The target is an HPr domain-containing protein from Eubacteriales, possibly a single domain of it.

Target sequence: MSKKELVVGTSLVERPIAMLVQTAGRYASELHLQMDNKNINLKSIMGVISIGNLVGHDVVISADGPDEEEALEAIVEFLS

Starting nanobody: QVQLQESGGGLVQAGGSLRLSCAASGSITSMLAAGWYRQAPGKEREQVAGISSSGRPKYADSVKGRFTISRDNDTVYLQMNSLKPEDTAVYYCAAAFRAEDGPDRRAAYWGQGTQVTVSS

The two are predicted to dock like this:
Amino acid sequence: MSKKELVVGTSLVERPIAMLVQTAGRYASELHLQMDNKNINLKSIMGVISIGNLVGHDVVISADGPDEEEALEAIVEFLS
Amino acid sequence: QVQLQESGGGLVQAGGSLRLSCAASGSITSMLAAGWYRQAPGKEREQVAGISSSGRPKYADSVKGRFTISRDNDTVYLQMNSLKPEDTAVYYCAAAFRAEDGPDRRAAYWGQGTQVTVSS
């Protein structure tokens, strides 16, 4: 499992939330976002919709699986 | 359809070496990324080493300088040197391959595990 803490950047303002889920779905590893007391499966459209506005929040992204490093890098880039 | 098989585990004295191998079969595409994981009794599974699709290795801090991951086509290796009793665990190979339902999708496969026991 690899993890990265970040502050969600403004690139998410102009990106459809469905593209985050689509990006997560490309990778074989499990992908989760932790914010406060929520833990969200990034491959679930319903889970991601439930987050609300992420911009400016501290989050922890976790990836677990054989491509976890590439998966983590892609999601962190997307949220930056 | 992809199957992974680990080999090379066993019993070794502290300070010894082992070389694990993980062979993939049943795939029509090349292995993308792979990793070695371990699970000791009562602990969570942890990644020990990974190798990205571009060939870049990564290691857990606990094994840096002692373990080396490598691959040759669809076979992944873990060279384990200077083994410690704390390295005792079941070691699992995992690998990503292209999924059959799309070129941009991947599927993960896991081996059944091989026991490594390091005696003091």

Nothing here has been tested at the bench: every structure and every effect on binding is a model's prediction.

The first design, K58Q+R105Y+A108T (numbered sequentially along the chain), is predicted to be very unfavorable for binding. In the starting nanobody, Lys58 of CDR2 hydrogen-bonds to the target's Ser2 and lies against Glu69. In CDR3, Ala108 rests on the target's Ala28 and Pro66, while Arg105 only grazes Gly25 and Arg26. The variant cannot be placed reliably on the target. Losing a positive charge beside a glutamate or crowding Pro66 could each hurt, but the three swaps cannot be separated.

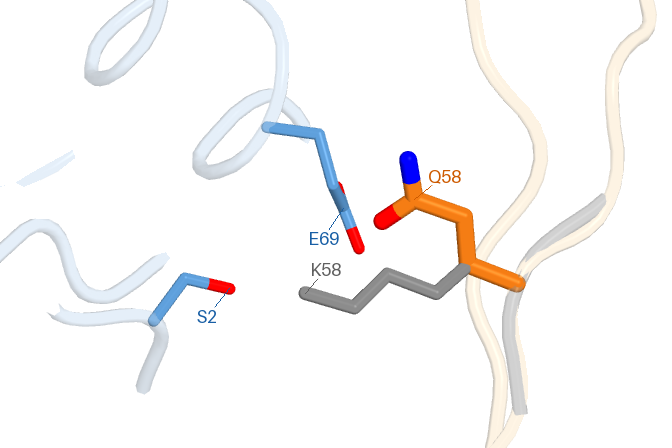
K58Q laid onto the earlier design's pose near target Ser2 and Glu69, with the old side chain gray, the new one orange and target residues blue. Each close-up shows one of several predicted models, with close polar atoms joined by dashes; the text follows the consensus of the predictions, so the two can differ.

With E100P introduced, the predicted affinity rises. Neither glutamate nor proline at this CDR3 position holds a contact with the target, so the interface offers no direct explanation. Proline may stiffen the loop, and removing a negative charge may suit so acidic a site. This becomes the best design so far, and E100P is carried forward.

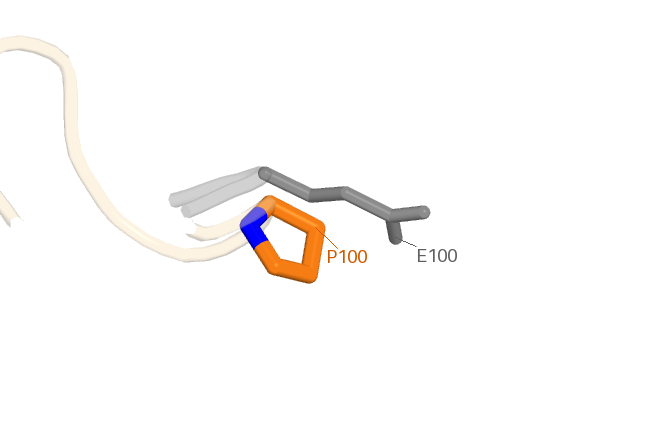
E100P, with no target residue close enough to be drawn.

A96V seems, in the model, to diminish affinity. Ala96 of CDR3 sits against the target's Pro66 and Asp67; valine keeps both and reaches Ala28 too. The binder's Lys58 also gains a salt bridge to Glu68. But in the framework, Tyr37 loses its packing on Gly65 and its hydrogen bond to Glu68, and Gln47 comes off Glu68. I suspect the branched side chain nudges the target's loop away from the framework, costing more than it adds.

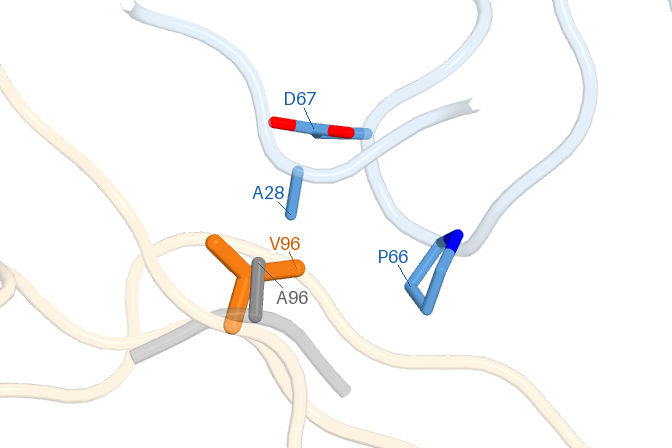
A96V with target Ala28, Pro66 and Asp67.

A34L, applied to the best design so far, yields a much looser binder in the prediction. This CDR1 residue only brushes the target's Pro66, as alanine or as leucine, so the contacts do not account for the drop. In the usual nanobody fold this side chain points inward, and a larger one may disturb the support beneath the binding loops.

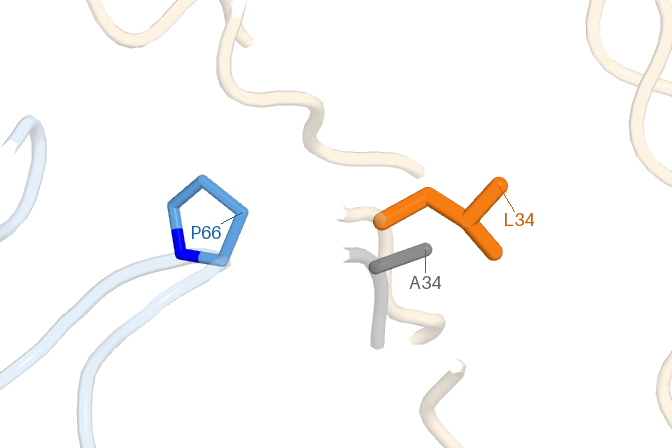
A34L with target Pro66.

Should the binder carry A33Y, its affinity is expected to fall sharply. Ala33, also in CDR1, lies against the target's Asp67, and with tyrosine there no dependable pose emerges. The likeliest reading is that the target's loop comes close enough to leave room for a methyl group but not for a ring.

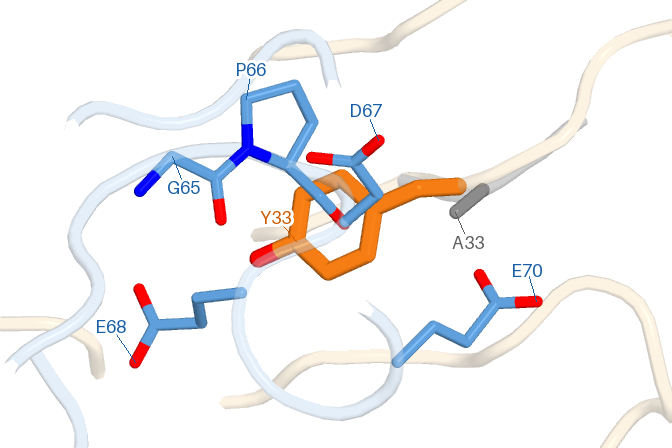
A33Y laid onto the earlier design's pose, with target Gly65, Pro66, Asp67, Glu68 and Glu70.

R56H is computed to be about neutral for binding. Arg56 of CDR2 forms a salt bridge with the target's Glu73, whereas the shorter, mostly uncharged histidine makes no lasting contact. That ion pair is apparently worth little, as is common when such pairs are exposed to water. The best design so far keeps its arginine.

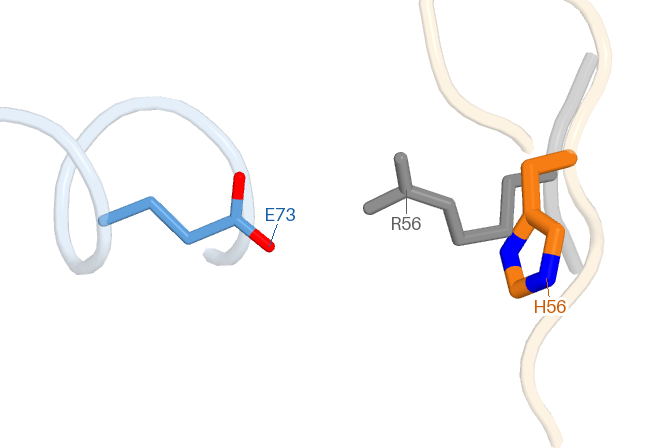
R56H with target Glu73.

With S52V in place, the modelled affinity falls. Serine and valine at this CDR2 position both lie against the target's Glu70, but the neighboring Ser53 loses its hydrogen bond to that glutamate. A branched, greasy side chain is a poor companion for a carboxylate, and it may push Glu70 out of reach of the Ser53 hydroxyl.

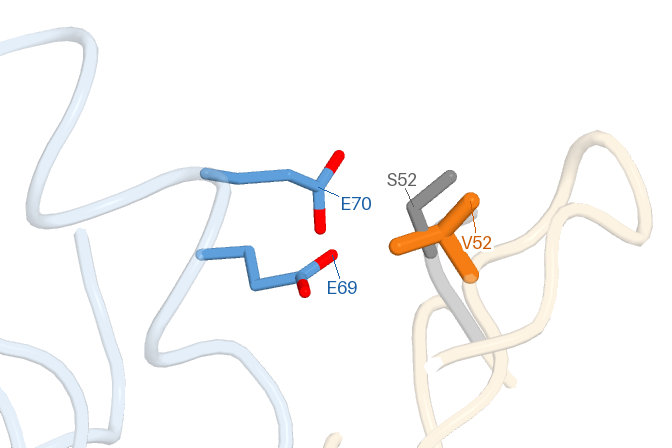
S52V with target Glu69 and Glu70.

A95W appears to diminish the predicted affinity severely. Ala95, at the base of CDR3, makes only glancing contact with the target's Pro66, and the tryptophan variant has no convincing bound pose. Slight contact need not mean spare room: the indole probably has to displace parts of the nanobody itself, including the flanking Ala94 and Ala96, which both rest on Pro66.

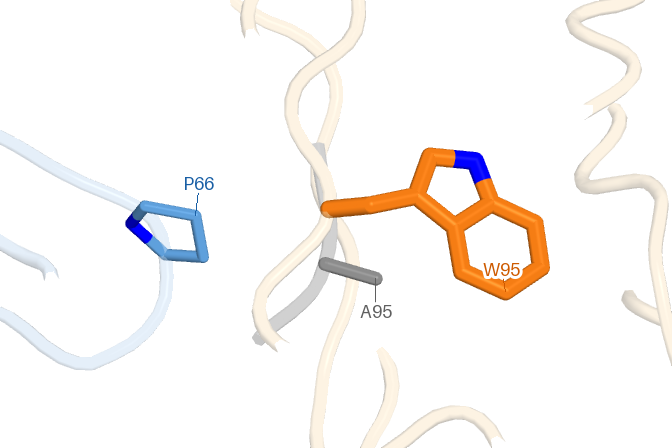
A95W with target Pro66.

A108V gives what is predicted to be a far looser binder. Ala108 fits against the target's Ala28 and Pro66, and adding just two methyl groups leaves the model unable to settle on a complex. Threonine, which has much the same shape, was part of the first design, so both results fit a poor tolerance for branching here.

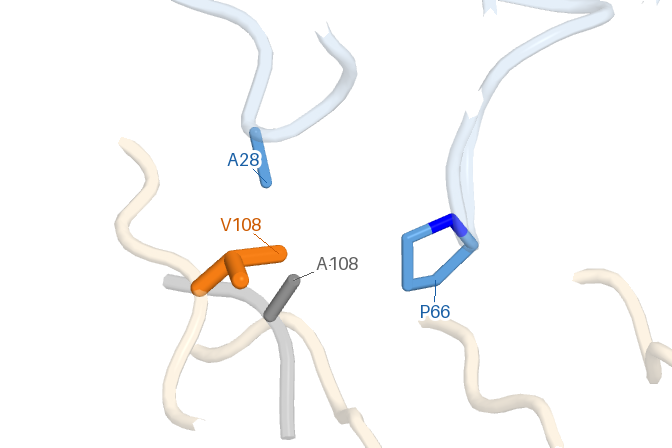
A108V with target Ala28 and Pro66.

If the binder carries G35A, its affinity is expected to rise. Gly35, at the end of CDR1, has no stable contact, and the new methyl just reaches the target's Pro66. The larger changes are in the framework. Tyr37 gives up its packing on Gly65 and its hydrogen bond to Glu68 for a hydrogen bond to Asp64. Gln47 goes from merely leaning on Glu68 to hydrogen-bonding with it and with the Gly65 backbone. Alanine may steady the strand or seat the target's loop a little differently. G35A joins E100P in the best design so far.

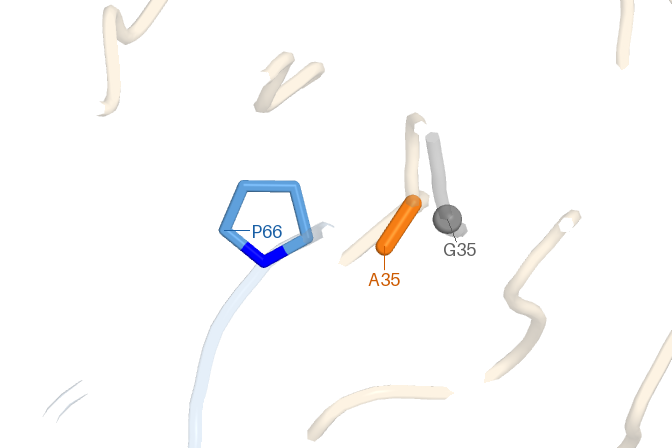
G35A with target Pro66.

A94T+A95P+R106K is predicted to be strongly unfavorable for binding. All three swaps are in CDR3. Thr94 nearly loses the packing that alanine had on the target's Pro66, and Pro95 loses its faint contact there. Arg106 had paired backbone to backbone with the target's Arg26, lain along Arg26, Tyr27 and Ala28, and formed salt bridges with Asp67 and Glu70. Lysine keeps the charge but neither bridge, leaves Tyr27, and makes backbone hydrogen bonds to Gly25 and Lys43 instead.

The whole pose shifts. The binder's Tyr37 picks up contacts with Asp64 and Glu68, and Arg45 bridges to Asp64, but Ala33 leaves Asp67, and the hydrogen bonds from Gln47 to Glu68 and Ser53 to Glu70 break. Any of the swaps could be responsible.

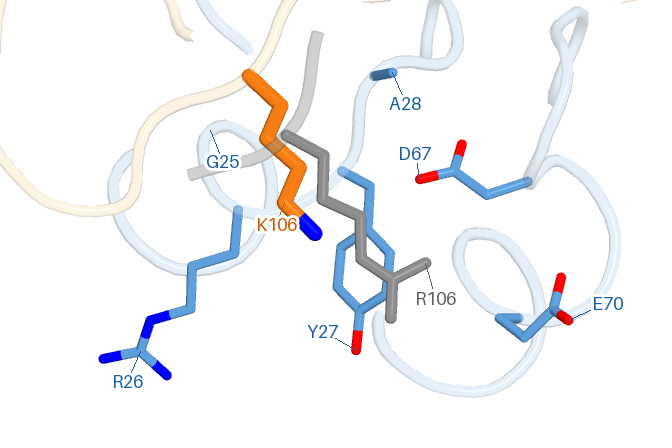
R106K with target Gly25, Arg26, Tyr27, Ala28, Asp67 and Glu70.

With S53I+A95P+A108V, the computed affinity drops steeply. Ile53 lies against the target's Glu70 and bonds to it through the backbone, but lacks serine's hydroxyl. Pro95 still only skims Pro66, while Val108 touches Ala28 as well as Pro66. The binder's Ala33 and Ala35 move onto Pro66, as Ala94 comes off it, Ala33 leaves Asp67 and Lys58 leaves Glu69. A108V was damaging alone and may be enough to explain this, though proline also removes a backbone NH from the strand entering CDR3.

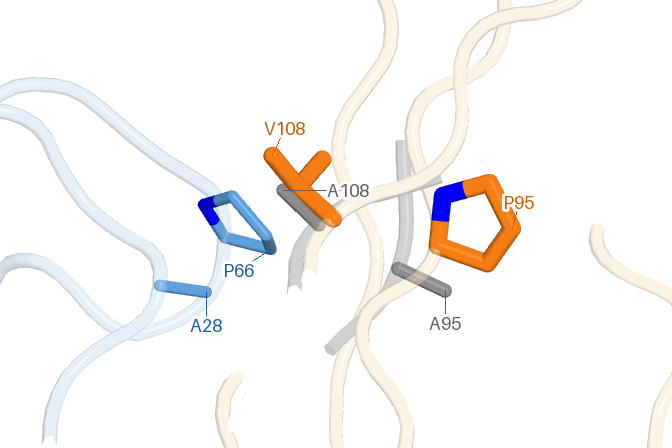
A108V and A95P with target Ala28 and Pro66.

T29S+R106H+A107V seems to enhance the modelled affinity. Position 29 in CDR1 stays clear of the target, and position 107 in CDR3 only grazes Ala28 before and after. His106 gives up arginine's salt bridges and its packing on Arg26 and Ala28. It keeps the backbone pairing with Arg26 and the contact with Tyr27, and it both lies against and hydrogen-bonds to Asp67. A compact polar ring can evidently serve here without a full charge.

Elsewhere in the binder, Gln47 trades the Gly65 backbone for that of Met1, Ser52 takes over from Lys58 in packing against Glu69, and Ser53 adds a backbone hydrogen bond to Glu70. No swap can be credited individually, and all three pass into the best design so far.

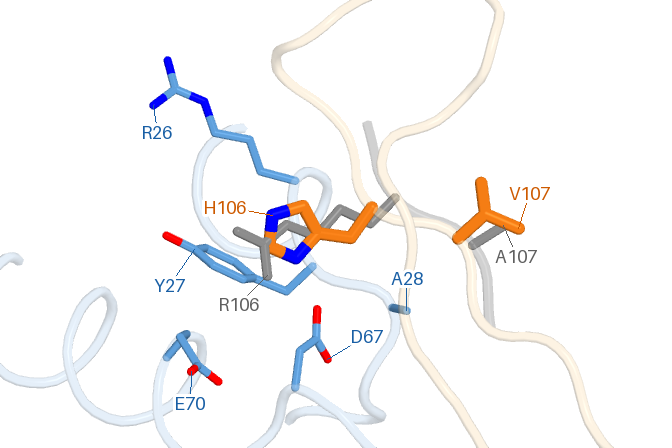
R106H and A107V with target Arg26, Tyr27, Ala28, Asp67 and Glu70.

A34I+A96E+D104E, applied to this binder, yields a far weaker predicted complex, with no trustworthy pose. Ala34 and Asp104 had been only marginally in touch with the target, at Pro66 and Arg26 respectively, whereas Ala96 was seated on Pro66 and Asp67. A glutamate there would bring bulk and a like charge up against Asp67, and isoleucine at 34 recalls the costly leucine. Either is a plausible cause.

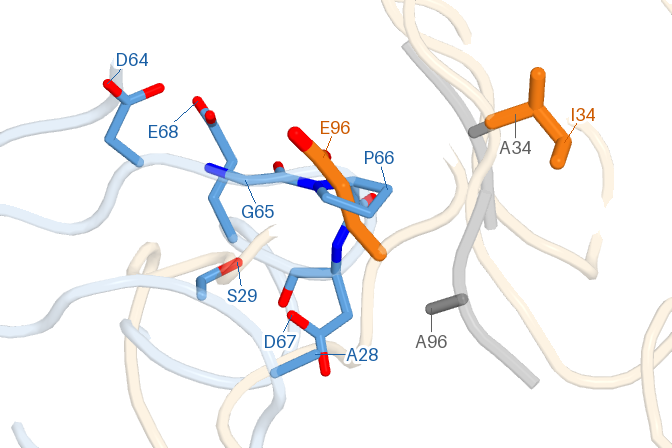
A96E and A34I laid onto the earlier design's pose, with target Ala28, Ser29 and Asp64 through Glu68.

Should the binder carry A96V+R105M+V107E, its predicted affinity will fall a long way. Val96 keeps alanine's contacts with the target's Pro66 and Asp67, Met105 settles on Gly25 and Arg26, which arginine only brushed, and Glu107 remains at the fringe of Ala28. The binder's Asp104 and Ala35 also gain packing, on Arg26 and Pro66 respectively. Yet Tyr37 loses its hydrogen bonds to Asp64 and the Gly65 backbone, and Gln47 loses its bond to Met1. This echoes A96V alone, where framework contacts also gave way, and the more negative CDR3 may add to the cost.

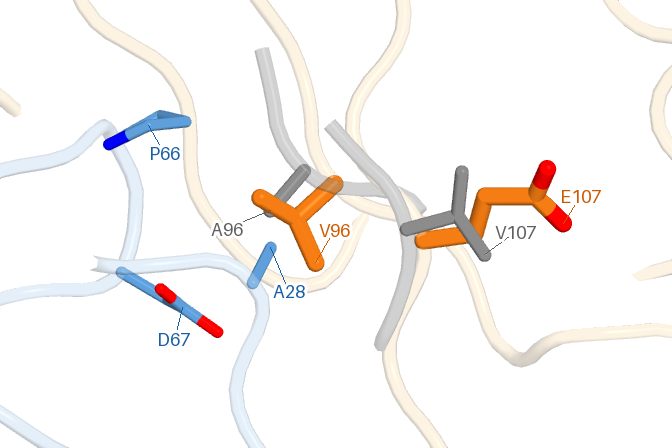
A96V and V107E with target Ala28, Pro66 and Asp67.

A33R+S52A+A95Q is expected to be highly unfavorable for binding. Ala33 by now only skirts the target's Pro66, Asp67 and Glu70; arginine presses on the first two and forms a salt bridge with Glu69. But Ala52 loses serine's contact with Glu69, Ser53 loses both hydrogen bonds to Glu70, and Gln47 lets go of Met1. Gln95, like alanine, hardly meets Pro66. The blame cannot be assigned, but the new salt bridge apparently does not make up for loosening CDR2.

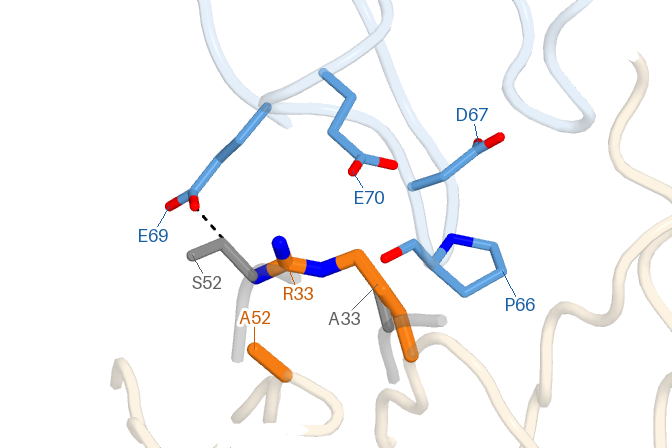
A33R and S52A with target Pro66, Asp67, Glu69 and Glu70.

The best design overall is therefore T29S+G35A+E100P+R106H+A107V, predicted to bind far better than the starting nanobody and modelled with a confident interface.

Final sequence: QVQLQESGGGLVQAGGSLRLSCAASGSISSMLAAAWYRQAPGKEREQVAGISSSGRPKYADSVKGRFTISRDNDTVYLQMNSLKPEDTAVYYCAAAFRAPDGPDRHVAYWGQGTQVTVSS

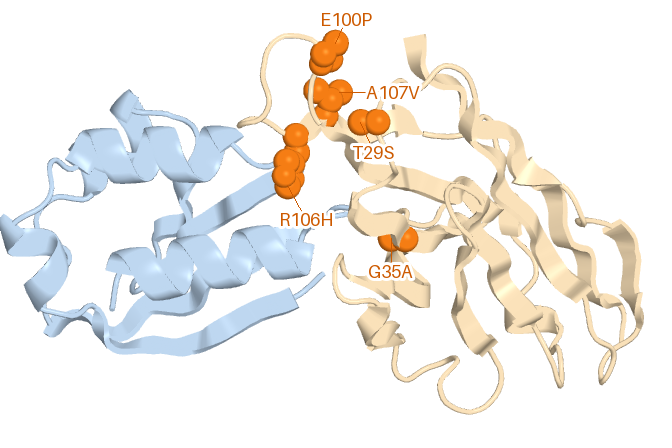
The final complex, with the target pale blue, the binder pale orange and the side chains that differ from the start as orange spheres.

What the predictions favor against this target is a close fit of small residues around its Pro66 loop, surrounded by polar partners for its acidic side chains. The binder's Ala94, Ala96 and Ala108 carry the packing on Pro66, with alanine also preferred nearby at 33, 34, 35 and 95. In the framework, Tyr37 hydrogen-bonds to the target's Asp64 and Gly65 backbone, and Gln47 to Glu68 and the Met1 backbone. CDR2 does best with small hydroxyl side chains, Ser52 against Glu69 and Ser53 bonded to Glu70. Lys58 adds bonds to Met1 and Ser2 and salt bridges to Glu68 and Glu69; Arg56 also ends up bridging to Glu69, though it was replaceable when tried. In CDR3, the favored design has proline at 100, away from the target, and histidine at 106, pairing with the Arg26 backbone, resting on Tyr27 and hydrogen-bonding to Asp67.

The predictions argue against bulky or branched replacements in the alanine cluster, hydrophobic swaps at the two CDR2 serines and, more tentatively, added negative charge in CDR3. Extra packing or a new salt bridge is a poor trade when it comes with the loss of the hydrogen bonds made by the binder's Tyr37, Gln47 or Ser53.